Student: The target is an archaeal DNA ligase D 3'-phosphoesterase domain-containing protein.

Target sequence: MSTYAAKRDFSVTPEPKAETRNGGSHIFVVQEHHARKLHYDFRLEHEGVLKSWAVPKGVPEVAGEKRLAVETEDHPLNYADFEGVIPEGEYGAGTVLIWDKGSFEPKTWSDKLIEVKLRGQKLKGTYVMVRLKKTDEKNWLLFKRKE

Starting nanobody: QVQLQESGGGLVQAGGSLRLSCAASGRTSEIIATGWYRQAPGKEREFVATILRVGRPKYADSVKGRFTISRDNAKNTVYLQMNSLKPEDTAVYYCAAAVRPSVIVPIRDPELYAYWGQGTQVTVSS

Tutor: All structures and substitution effects here come from computational predictions rather than measurements.

Student: What does K58R do in the nanobody's CDR2?

Tutor: It is predicted to boost binding and becomes the baseline. Like lysine, arginine lies against target E83 and L97, forms a salt bridge with E83 and hydrogen-bonds to the I98 backbone. Binder L52 loses contact with target L97, so the contacts don't explain the gain.

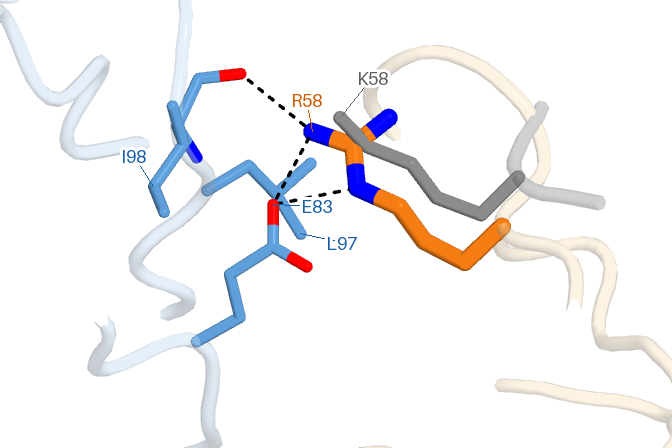
K58R beside target E83, L97 and I98, with the old side chain gray, the new one orange and the target blue. These views use one predicted model apiece and draw its polar contacts as dashes; the discussion ignores those that don't recur across predictions.

Student: What about S102Y/I107T in CDR3?

Tutor: The predicted effect is strongly negative. In the baseline, binder S102 grazes target P87, while I107 rests on target E83 and bonds to its backbone. The mutant cannot be placed reliably. Tyrosine's bulk or threonine's polarity could be responsible.

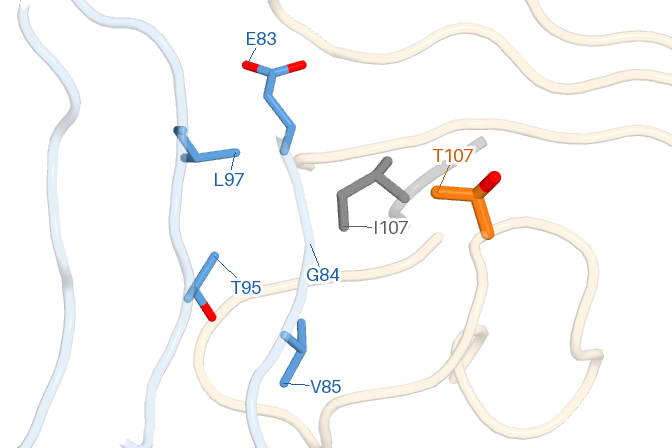
I107T near target E83, V85 and L97.

Student: And V54S in CDR2?

Tutor: Predicted binding is about the same, so valine stays. It contacts target H34 and T95, whereas the smaller serine only brushes H34. Binder L52 picks up target T95 and L97, which may compensate.

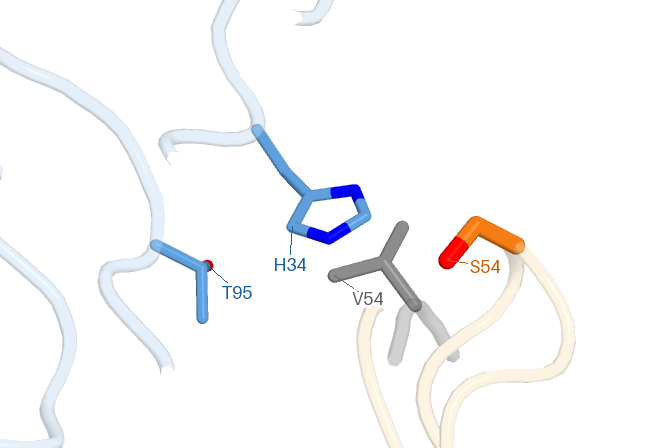
V54S with target H34 and T95.

Student: How does A33L in CDR1 fare?

Tutor: Its predicted effect is positive, and it joins the baseline. Alanine has no lasting target contact, and leucine only skims target V85. However, binder L52 now settles against target H34, T95 and L97 as V54 eases away. The larger side chain may act indirectly by repositioning CDR2.

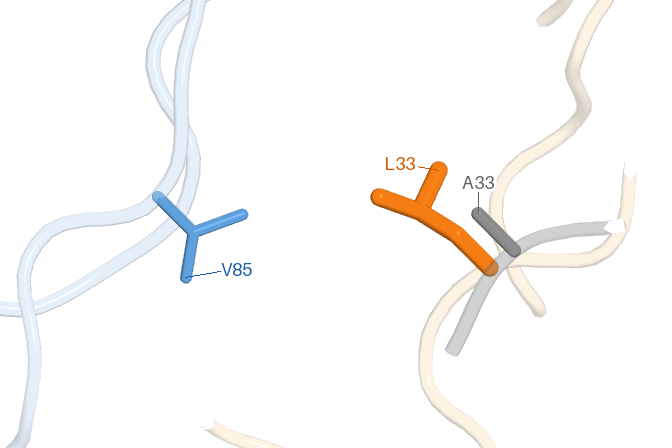
A33L next to target V85.

Student: What happens with R58V/V105L, across CDR2 and CDR3?

Tutor: The pair is predicted to boost binding, and both are kept. Binder V58 retains hydrophobic contact with target L97 but gives up the E83 salt bridge and the I98 hydrogen bond. Other binder arginines take over: R108 pairs with E83, and R56 bonds to the I98 backbone. Position 105 keeps its backbone bond to target V85. Neither substitution can be credited alone.

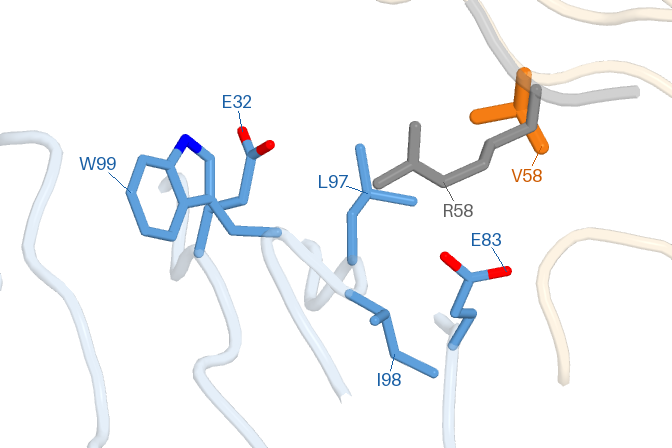
R58V among target E83, L97 and I98.

Student: And R56Y/L105G, in the same two loops?

Tutor: This mutant is predicted to diminish binding sharply, and its placement is uncertain. Tyrosine lacks the charge that binder R56 offers target E32. Glycine can still make backbone bonds, but its flexibility may loosen the stretch paired with target V85. Either could account for the drop.

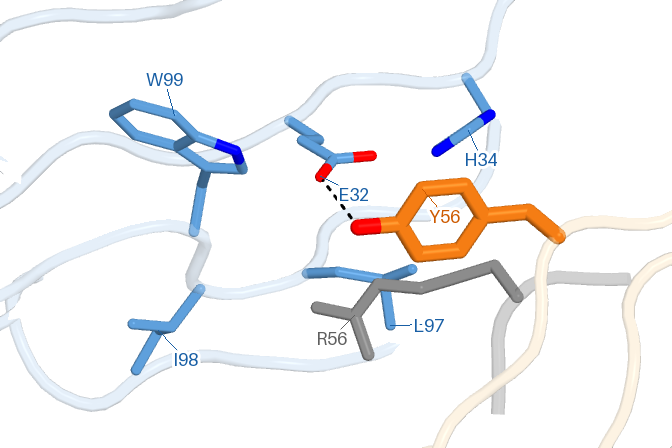
R56Y near target E32, L97 and I98.

Student: What does S102P/L105R do in CDR3?

Tutor: The predicted effect is neutral, and the baseline stands. Proline, like serine, only grazes target P87. Arginine preserves the bond to target V85, which uses main-chain atoms and so probably tolerates quite different side chains.

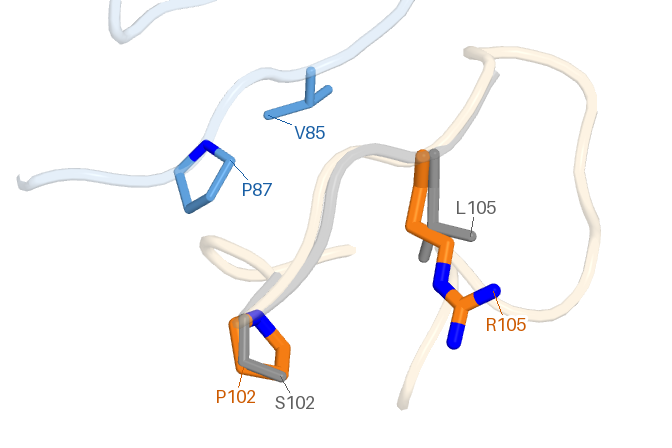
S102P/L105R with target V85 and P87.

Student: How about V54T in CDR2?

Tutor: Predicted binding hardly moves, so it isn't adopted. Both similarly shaped residues touch target H34 lightly, and binder R56 gains contact with that histidine. A hydroxyl at this peripheral spot seems to matter little.

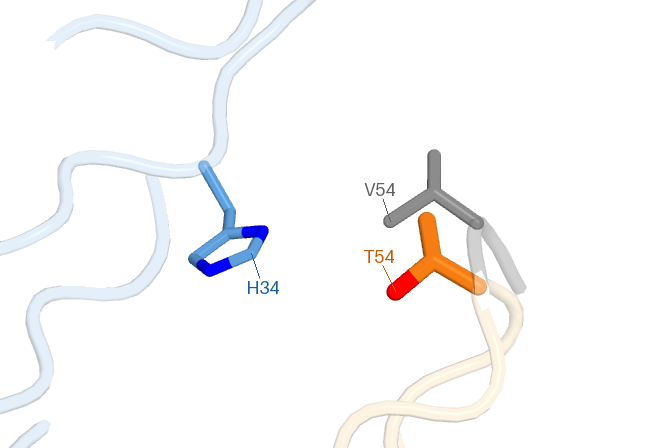
V54T beside target H34.

Student: What comes of P106Y in CDR3?

Tutor: No real change in binding is predicted, and proline remains. It skims target V12, P14, E83 and G84, while tyrosine leans on target F82 and the binder shifts. The aromatic contact brings no evident net benefit.

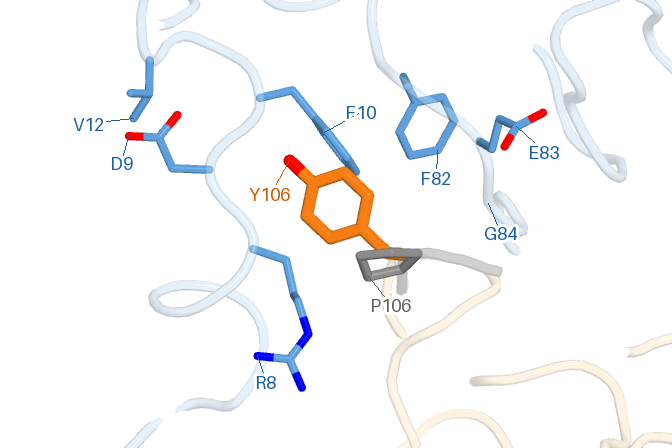
P106Y near target V12, F82, E83 and G84.

Student: And I104T/P106K, also in CDR3?

Tutor: The prediction is level with the baseline, which stays. Binder I104 contacts target R8, F82, I86 and P87, while the smaller threonine meets T13 and F82. Lysine reaches target P14, perhaps offsetting the lost packing.

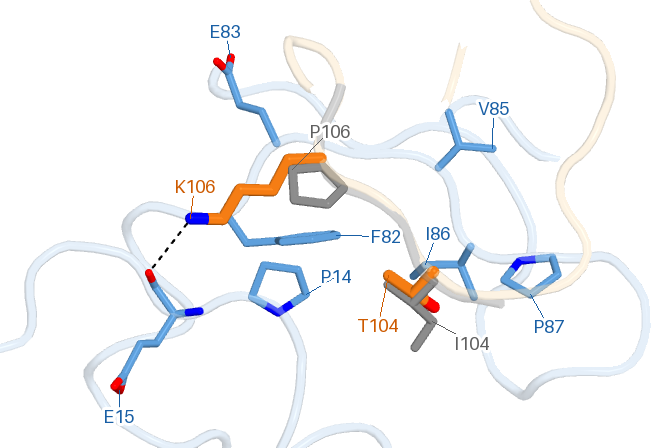
I104T/P106K with target P14, F82, I86 and P87.

Student: What about P101L/V103M in that loop?

Tutor: The pair is predicted to diminish binding greatly. Position 101 still rests on target V85, and 103 still brushes V85 and P87, but binder R100 loses its salt bridge to target E88. A change in loop shape is plausible, though the two substitutions can't be separated here.

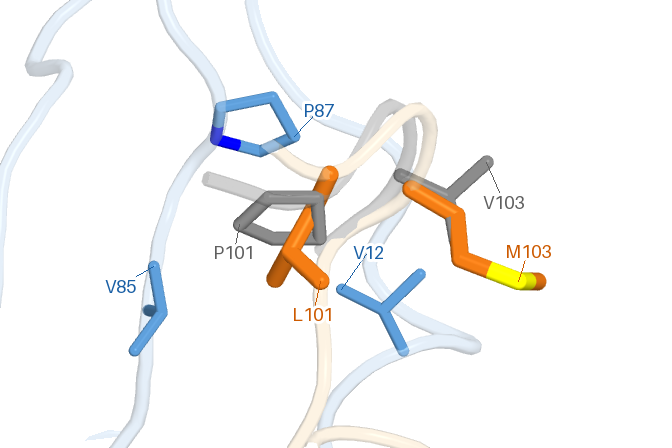
P101L/V103M near target V12, V85 and P87.

Student: What does P101M do by itself?

Tutor: Its predicted effect is negative. Proline's compact ring sits against target V85, whereas the flexible methionine loses that contact and merely grazes P87.

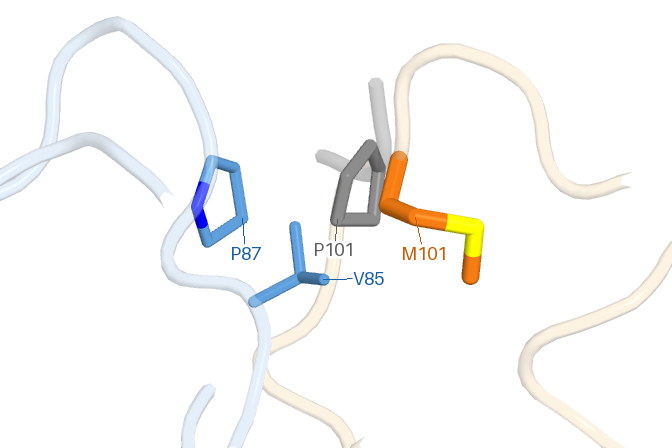
P101M with target V85 and P87.

Student: And P101S/I107L?

Tutor: This mutant is also predicted to diminish binding. Serine trades target V85 for a faint touch on P87. Leucine keeps isoleucine's packing and backbone bond with target E83 and adds L97. That makes serine the likelier cause, although it isn't isolated.

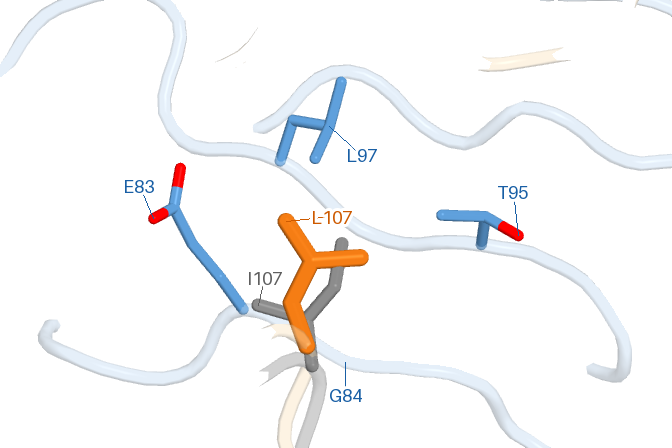
I107L beside target E83, T95 and L97.

Student: How does P101F compare with the baseline?

Tutor: The predicted effect is large and negative. Phenylalanine still lies against target V85, so that contact doesn't explain it. Every mutant replacing P101 fares worse, suggesting that proline's small size and constrained backbone help shape CDR3.

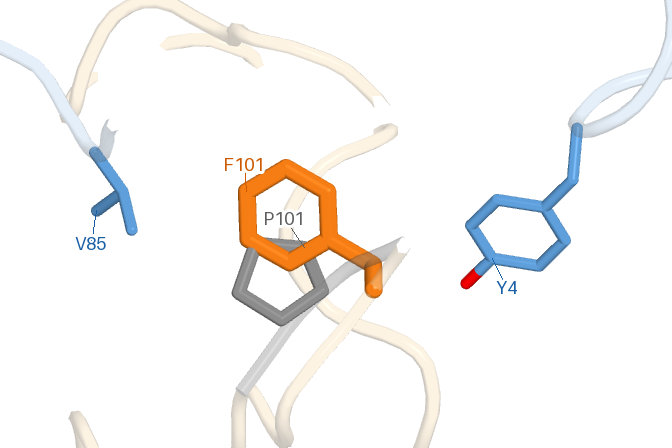
P101F near target Y4 and V85.

Student: What happens with L52H/R56G in CDR2?

Tutor: It is predicted to diminish binding severely. Histidine keeps leucine's contacts with target H34 and T95 but loses L97. Glycine forfeits the salt bridge to target E32 and the hydrogen bond to I98. Binder V58 also leaves L97 for E83, so polar and hydrophobic losses may both contribute.

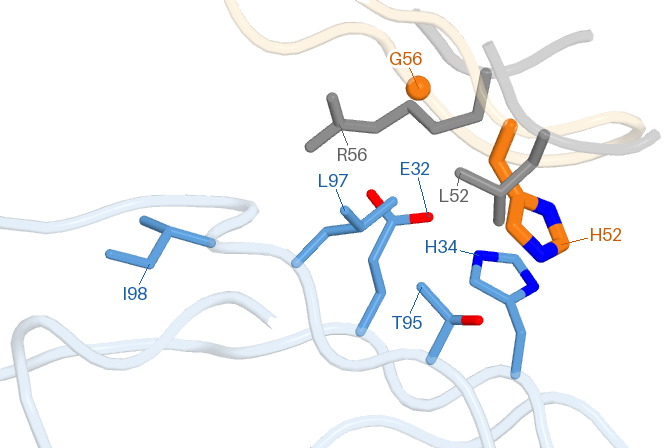
L52H/R56G among target E32, H34, T95, L97 and I98.

Student: And P106L in CDR3?

Tutor: Predicted binding is essentially unchanged, so the baseline holds. Like tyrosine, leucine replaces proline's glancing contacts with packing against target F82, without apparent advantage.

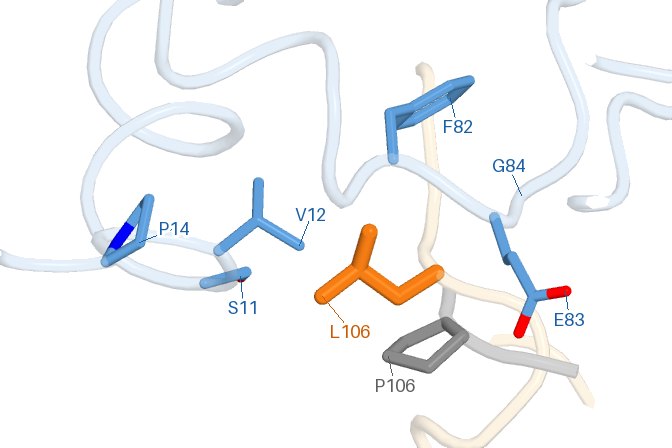
P106L near target V12, P14 and F82.

Student: Which design comes out best overall?

Tutor: The one carrying A33L/K58V/V105L relative to the start. Together these are predicted to boost binding greatly, and the interface is modelled with confidence.

Final nanobody: QVQLQESGGGLVQAGGSLRLSCAASGRTSEIILTGWYRQAPGKEREFVATILRVGRPVYADSVKGRFTISRDNAKNTVYLQMNSLKPEDTAVYYCAAAVRPSVILPIRDPELYAYWGQGTQVTVSS

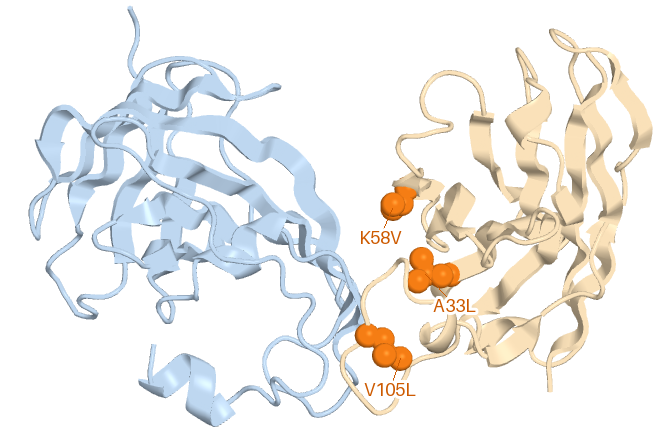
The final complex, with the target pale blue, the binder pale orange and side chains that differ from the start as orange spheres.

Student: What does this target want from a binder?

Tutor: The predictions favor a CDR3 whose backbone pairs with target V85 and E83 through binder positions 105 and 107. They also favor nonpolar cover for the target's strands: binder I32, P101 and L112 on V85, binder L52 on H34, T95 and L97, and binder V58 on L97. Leucine at binder position 33 seems to help indirectly.

Around that patch, positive side chains meet the target's glutamates: binder R56 with E32, R100 with E88 and R108 with E83. With those present, position 58 appears not to need a charge.

Binder positions 54 and 106 accept the alternatives tried without predicted gain. The clearest thing to avoid is replacing P101. Removing R56 also looks risky, as do L52H, L105G, S102Y and I107T, though that evidence comes only from paired substitutions.